# Side-chain replacements in a minibinder against a Bacteroidota YceI-like protein

A proline in a glycine-rich loop marked the binding site on the target, a lipid/polyisoprenoid-binding YceI-like domain-containing protein from Bacteroidota. The site also included a highly charged helix and a neighbouring histidine and leucine. Every structure described here, and every gain, loss or neutral effect, was a computational estimate rather than a measurement.

Target sequence: MKKLLFSLLALAPISLFAQSNNWKLDNSHASVKFTVSHLAISEVEGKFKTFEGDFVATKPDFTDAQINFSVDVNSVDTDSEGRDKHLKGDDFFATDKYPKMTFKSTSFKKVNGKEYALEGNLTIRDVTKKVKFKVTGGSSIKDPWGNNRAGFKATTTIDRTQFNVSGGRPAVGADVEIVLNLEFVQAKA

Starting binder, 91 residues: GMVERVSRKLSLLDEIGEVAREIGDEDILELVLEAKWYYKDYRDSGNKDVKPEAEIFLVALEIFLEKGRKKNPQHAEHYEEMQRILAEVQQ

Here is the predicted structure of the unmutated complex.
Amino acid sequence: MKKLLFSLLALAPISLFAQSNNWKLDNSHASVKFTVSHLAISEVEGKFKTFEGDFVATKPDFTDAQINFSVDVNSVDTDSEGRDKHLKGDDFFATDKYPKMTFKSTSFKKVNGKEYALEGNLTIRDVTKKVKFKVTGGSSIKDPWGNNRAGFKATTTIDRTQFNVSGGRPAVGADVEIVLNLEFVQAKA
Amino acid sequence: GMVERVSRKLSLLDEIGEVAREIGDEDILELVLEAKWYYKDYRDSGNKDVKPEAEIFLVALEIFLEKGRKKNPQHAEHYEEMQRILAEVQQ
């Protein structure tokens, strides 16, 4: 009786204080940026200001990571109020109908020492497509607050017309370079 | 004033769009729609910052009308008509 009670109590406190397999995005050290060609002579850069992300991983090299990312497309910022208003309209994101872009990973594999291949399902508007990112980083540190912190850079190029984000063609290119710079903090159980 | 001048540009852009539709030039149609969107926003809001955006799509129209004319000699007169109208938009 007394041995069983002590065993149950010891297990319960350990469970409450164990390191979580959940890693949460630090939005203050994160960016979601894109670049598209303009008149074939220059590029327009933009960013999304509001987004959230997390991943679950049990391995120290993160190769079993299950990653979820969500972007509020109303947060688009290209340094032009008129262009941002236009991007929210029906010829682009149609944010009244589709307020979010989402990504759910299907594979996260190490290619070499600091490079990964990330695959997953990207949803923009009502279209979901499998996309591949090149990811670099995965180094972790103990941050000044005592938390494990990992940094990643993810890059890809997509064809926006495959997601019905079709406005501005041909003056605005179809290929969109996407760059994410991310820091994640391991949550405590 | 500004409303009347912009409304005339919109009407001329509609004429370009009509000719582009007749010959099936989807790229020119899209560029007309983009220029019109920014000119309508300029007219309705008075925000001078969107006027350069509209003018960029007029430059794109110049480029793609010439490309279309070279690529589609069977429609050369249609492209030349659109080029004449575009010159008037840009006055």

The binder met the target with its second and third helices. Binder residues D27, L31 and F64 surrounded the proline, P170, while W37, Y38, D41 and E53 faced the target helix carrying R83, K85 and H86. Each variant was made from the current lead, the best design up to that point.

## Variant 1: E34S

Binder E34, in helix 2, hydrogen-bonded to target H86 and the G168 backbone, and lay near the like charge of D91. For E34S, predicted binding held about steady, and the starting design remained the current lead.

Serine kept only the backbone bond, while binder Y38 picked up a hydrogen bond to H86. Relief of charge repulsion may have offset the lost contacts.

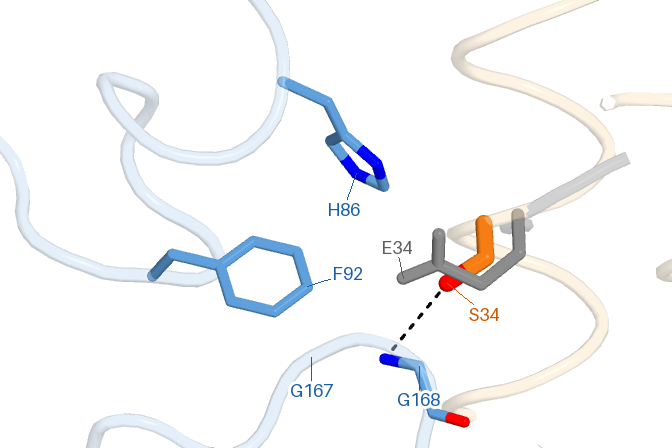
E34S, with the old side chain in gray, the new one in orange and target H86, F92, G167 and G168 in blue. The close-ups each come from a single predicted structure, whose polar contacts are dashed; the text follows the consensus of the predictions, so the two can differ.

## Variant 2: L31I + E53K + F64R

Binder L31 rested against target P170 and A171, and binder F64 against P170. In helix 3, E53 hydrogen-bonded to target S80 and formed a salt bridge with R83. Swapping in L31I + E53K + F64R was predicted to give a far weaker binder, and the variant was dropped.

No reliable bound arrangement emerged. Lysine facing R83 and arginine on a nonpolar patch were both plausible causes, but their effects could not be separated.

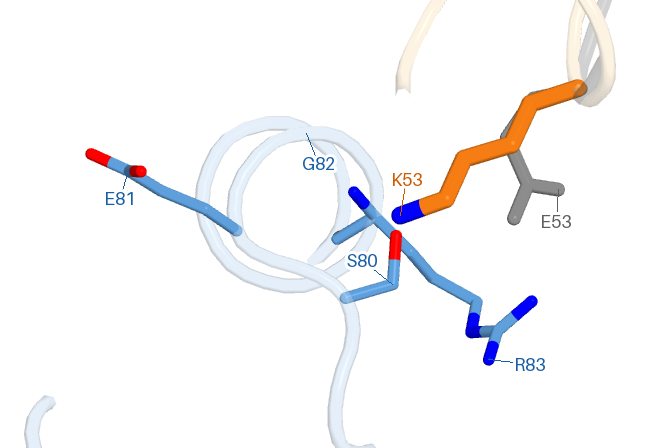
E53K laid onto the earlier design's pose, with target S80, E81, G82 and R83.

## Variant 3: E34N + I56F

Binder E34 bonded to target H86 and G168, and I56, in helix 3, lay against target H38 and L39. Modelling placed E34N + I56F above the current lead, and both replacements were carried forward.

N34 only grazed target H86, F92, G167 and G168, but removed the negative charge near D91. F56 kept the isoleucine's partners and also reached target A171. That wider reach may have helped, although neither replacement was tried alone.

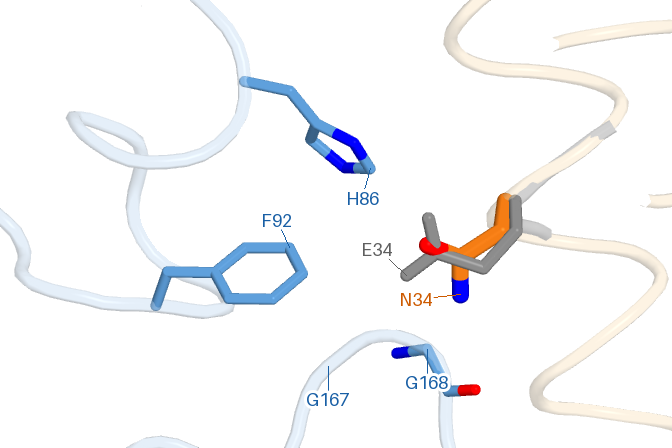
E34N beside target H86, F92, G167 and G168.

## Variant 4: L31I + E53Y + F56I

Binder L31 touched target P170 and A171, E53 paired with target R83, and F56 spanned target H38, L39 and A171. For L31I + E53Y + F56I, computed binding was lower, so the current lead stood.

I31 touched only P170, and I56 only H38. Y53 lay against S80 and R83 and hydrogen-bonded to S80, but could not form a salt bridge. Thinner packing at A171 and the missing charge pair probably shared the cost.

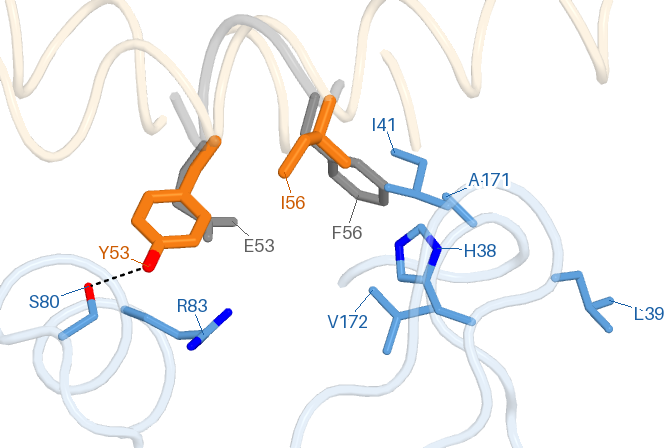
F56I and E53Y with target H38, L39, I41, S80, R83, A171 and V172.

## Variant 5: W37T + N47Y + F64N

Binder W37 covered target K85 and H86, F64 met target P170, and the binder loop residue N47 had no consistent partner. Introducing W37T + N47Y + F64N left a much weaker predicted binder, which was set aside.

The binder could no longer be placed with confidence. Trading two large aromatic side chains for small polar ones may have removed support from both the target's helix and its loop.

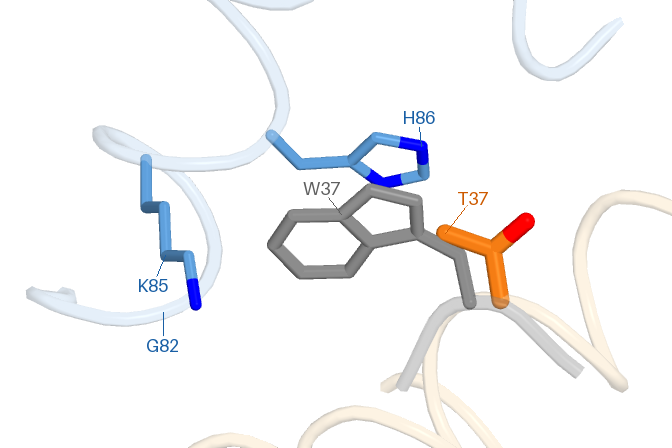
W37T near target G82, K85 and H86.

## Variant 6: F56P

Binder F56 contacted target H38, L39 and A171. The prediction for F56P fell below the current lead, and phenylalanine stayed.

Proline made only a glancing contact with H38. Its ring offers little reach and it lacks a backbone amide hydrogen, so it likely strained helix 3 while supplying no compensating interaction.

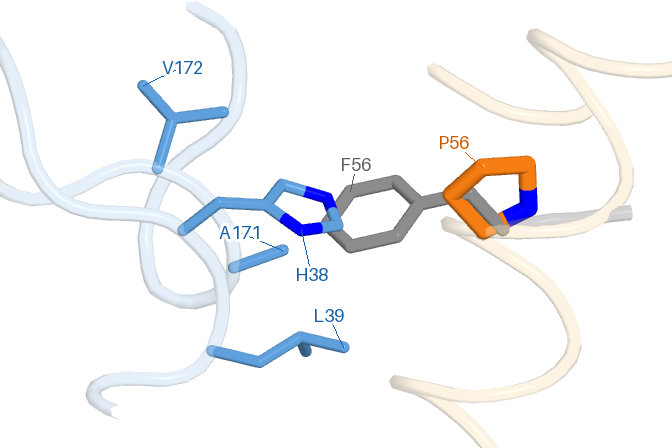
F56P with target H38, L39, A171 and V172.

## Variant 7: D41W

Binder D41, in helix 2, formed a salt bridge with target K85. For D41W, expected binding was essentially unchanged, and the replacement was not kept.

Tryptophan lay across target E81, G82 and K85, and binder N47 and D49 gained hydrogen bonds to target E81 and S80, respectively. The added contacts apparently made up for the lost charge pair.

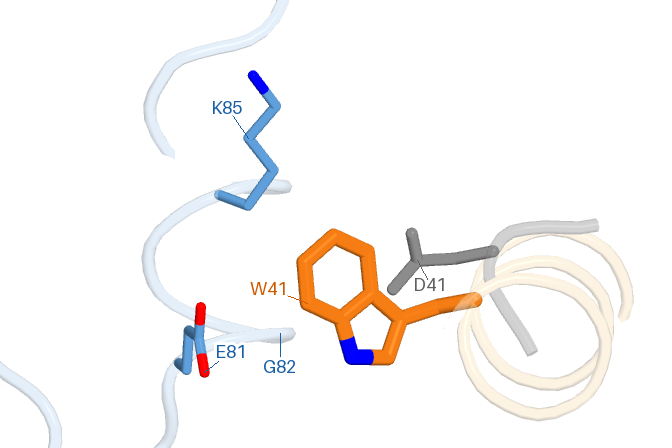
D41W beside target E81, G82 and K85.

## Variant 8: W37S + E53D + F64I

Binder W37 leaned on target K85 and H86, E53 paired with target R83, and F64 touched target P170. Swapping in W37S + E53D + F64I was expected to weaken binding greatly, and the current lead was retained.

The modelled complex was too uncertain to yield contacts. Aspartate preserved the charge and isoleucine the nonpolar character, but all three side chains became smaller, so lost reach was one possible explanation.

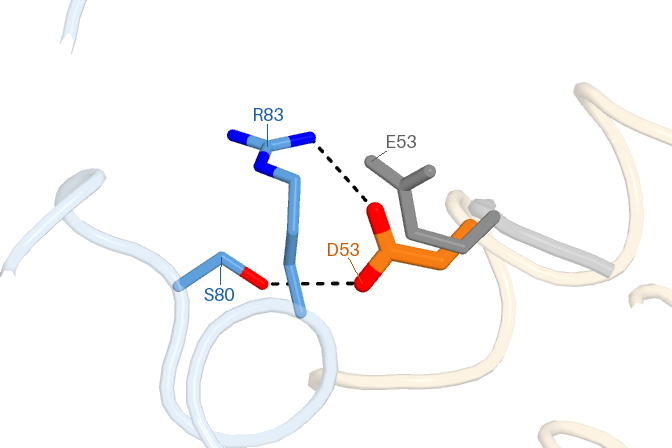
E53D with target S80 and R83.

## Variant 9: L33K

Binder L33, in helix 2, had no persistent contact with the target. Computation ranked L33K above the current lead, which it replaced.

Lysine formed a salt bridge with target D91. As this was the only replacement, the gain belonged to it, most likely because a long, positive side chain could reach an acidic loop residue that offered leucine nothing.

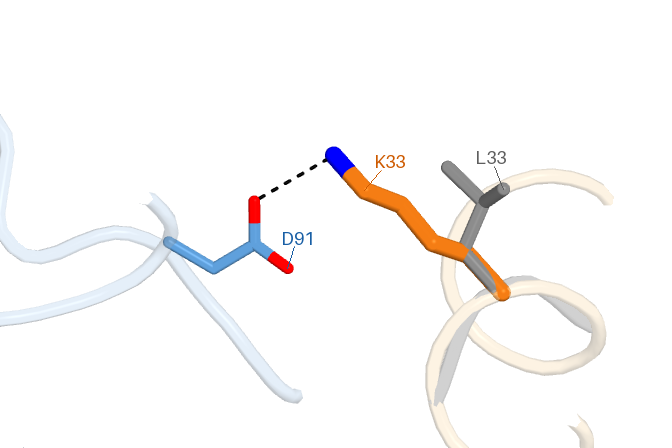
L33K and target D91.

## Variant 10: F57M

Binder F57, in helix 3, sat against target G168 and A171. For F57M, predicted binding was far lower, and phenylalanine was kept.

Methionine scarcely reached A171. Binder F56 also lost target L39 and A171, and binder Y38 lost target R83. The rigid ring probably seated the binder against these small loop residues in a way that a flexible chain could not.

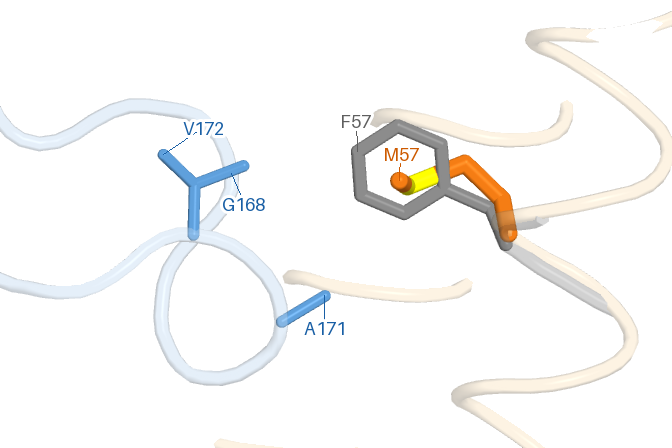
F57M near target G168, A171 and V172.

## Variant 11: D49S + V50S + F56D

In binder helix 3, D49 hydrogen-bonded to the backbone of target E81 and G82, V50 touched G82, and F56 met target H38, L39 and A171. Introducing D49S + V50S + F56D gave a stronger predicted binder, which became the current lead.

S49 kept the G82 backbone bond, while S50 only brushed that residue. D56 gave up L39 and A171 but lay against H38 and hydrogen-bonded to it. Binder Y38, S45 and N47 gained contacts with target G82, K85 and E81, respectively. The H38 bond and less negative charge near E81 may both have helped, but no single replacement could be credited.

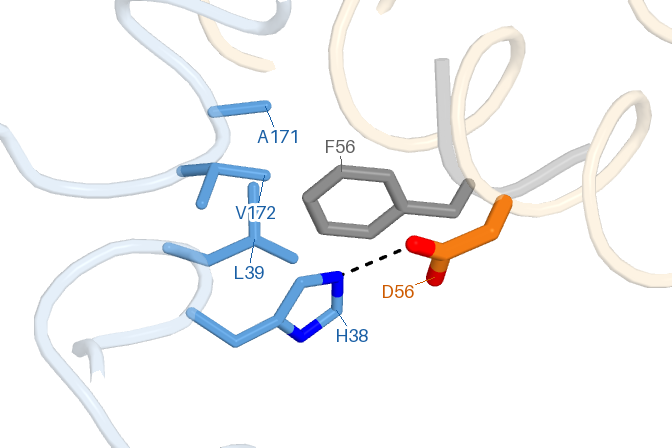
F56D with target H38, L39, A171 and V172.

## Variant 12: S49K + E53W

Binder S49 bonded to the backbone of target G82, and E53 held a hydrogen bond to target S80 and a salt bridge with R83. Modelling put S49K + E53W far below the current lead, and neither was kept.

K49 found no stable partner. W53 still contacted S80 and R83, without the salt bridge, and other binder residues lost packing against target E81, G82 and K85. The bulkier side chains may have hindered a close approach to this helix.

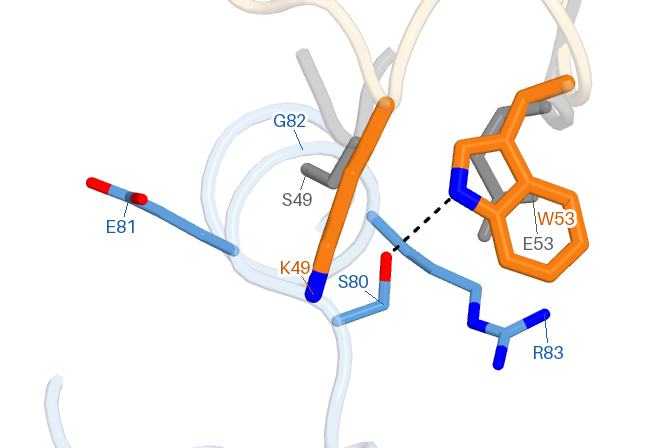
E53W and S49K beside target S80, E81, G82 and R83.

## Variant 13: Y38M + D41S

Binder Y38 lay against target G82, R83 and H86 and hydrogen-bonded to H86, while binder D41 paired with target K85. For Y38M + D41S, computed binding dropped sharply, and the current lead stood.

M38 kept G82 and H86 but lost R83 and the hydrogen bond, and S41 hardly met K85. Binder N34 gained hydrogen bonds to target H86 and G168, apparently too little to offset the losses along the target helix.

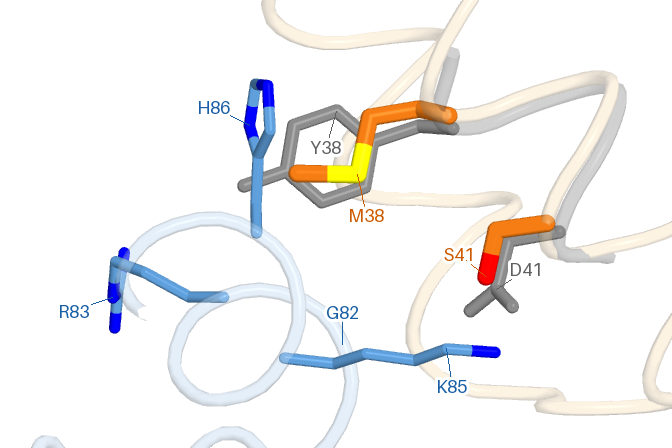
Y38M and D41S with target G82, R83, K85 and H86.

## Variant 14: I63V

Binder I63, in helix 3, touched target L39. Swapping in I63V was predicted to leave an about equally good binder, and isoleucine stayed.

Valine, one carbon smaller, made no lasting target contact, suggesting that this contact with L39 contributed little.

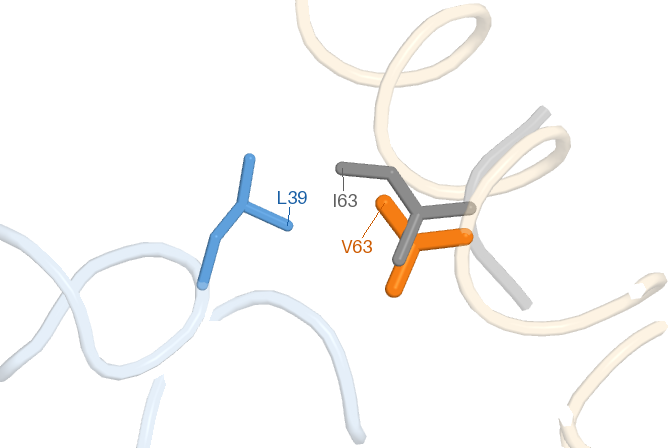
I63V and target L39.

## Variant 15: L31I + D41R + I63V

Binder L31 contacted target P170 and A171, D41 paired with target K85, and I63 met target L39. The prediction placed L31I + D41R + I63V far below the current lead, and it was discarded.

I31 lost A171, neither R41 nor V63 held a target contact, and binder S45 and N47 lost their partners. Since I63V alone had been neutral, the likelier causes were repulsion between R41 and K85, a poorer fit of isoleucine at 31, or both.

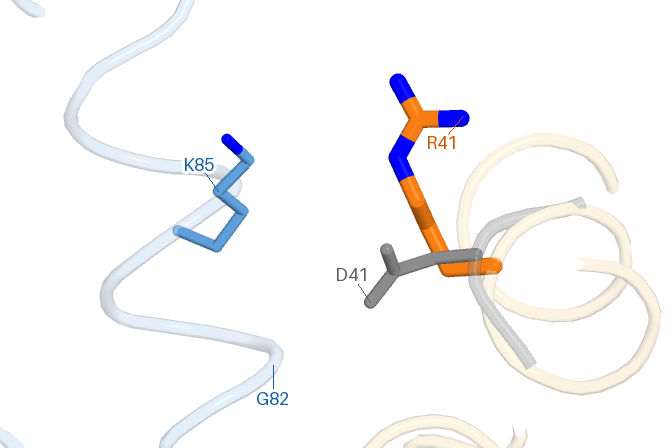
D41R near target G82 and K85.

## The final design and what the target wanted

Variant 11 was the best design overall, carrying L33K + E34N + D49S + V50S + I56D relative to the start. Its predicted binding was far better than the starting design's, and its interface was modelled with confidence.

Final sequence: GMVERVSRKLSLLDEIGEVAREIGDEDILELVKNAKWYYKDYRDSGNKSSKPEAEDFLVALEIFLEKGRKKNPQHAEHYEEMQRILAEVQQ

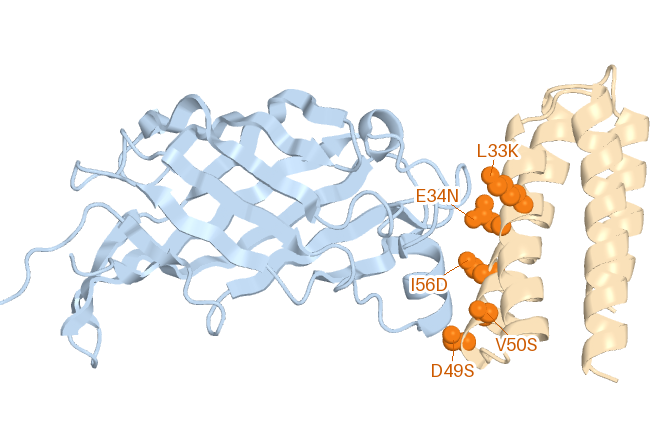
The final complex, with the target in pale blue, the binder in pale orange and side chains that differ from the start as orange spheres.

Against the target loop from G168 to A171, the predictions favored nonpolar binder side chains: F57 most clearly, with L31 and F64. Along the target helix they favored aromatic W37 and Y38, glutamate at 53 opposite R83, and aspartate at 41 opposite K85, where tryptophan did about as well. The evidence for positions 31, 37, 38, 53 and 64 came only from combined replacements.

The predictions also favored lysine at binder position 33, facing target D91. Small neutral polar residues at 34, 49 and 50 featured in improved designs, as did either phenylalanine or a hydrogen-bonding aspartate at 56, beside target H38. They argued against proline at 56 and methionine at 57, and against combinations that shrank the aromatics at 37, 38 or 64, replaced E53, or set a positive charge opposite target R83 or K85.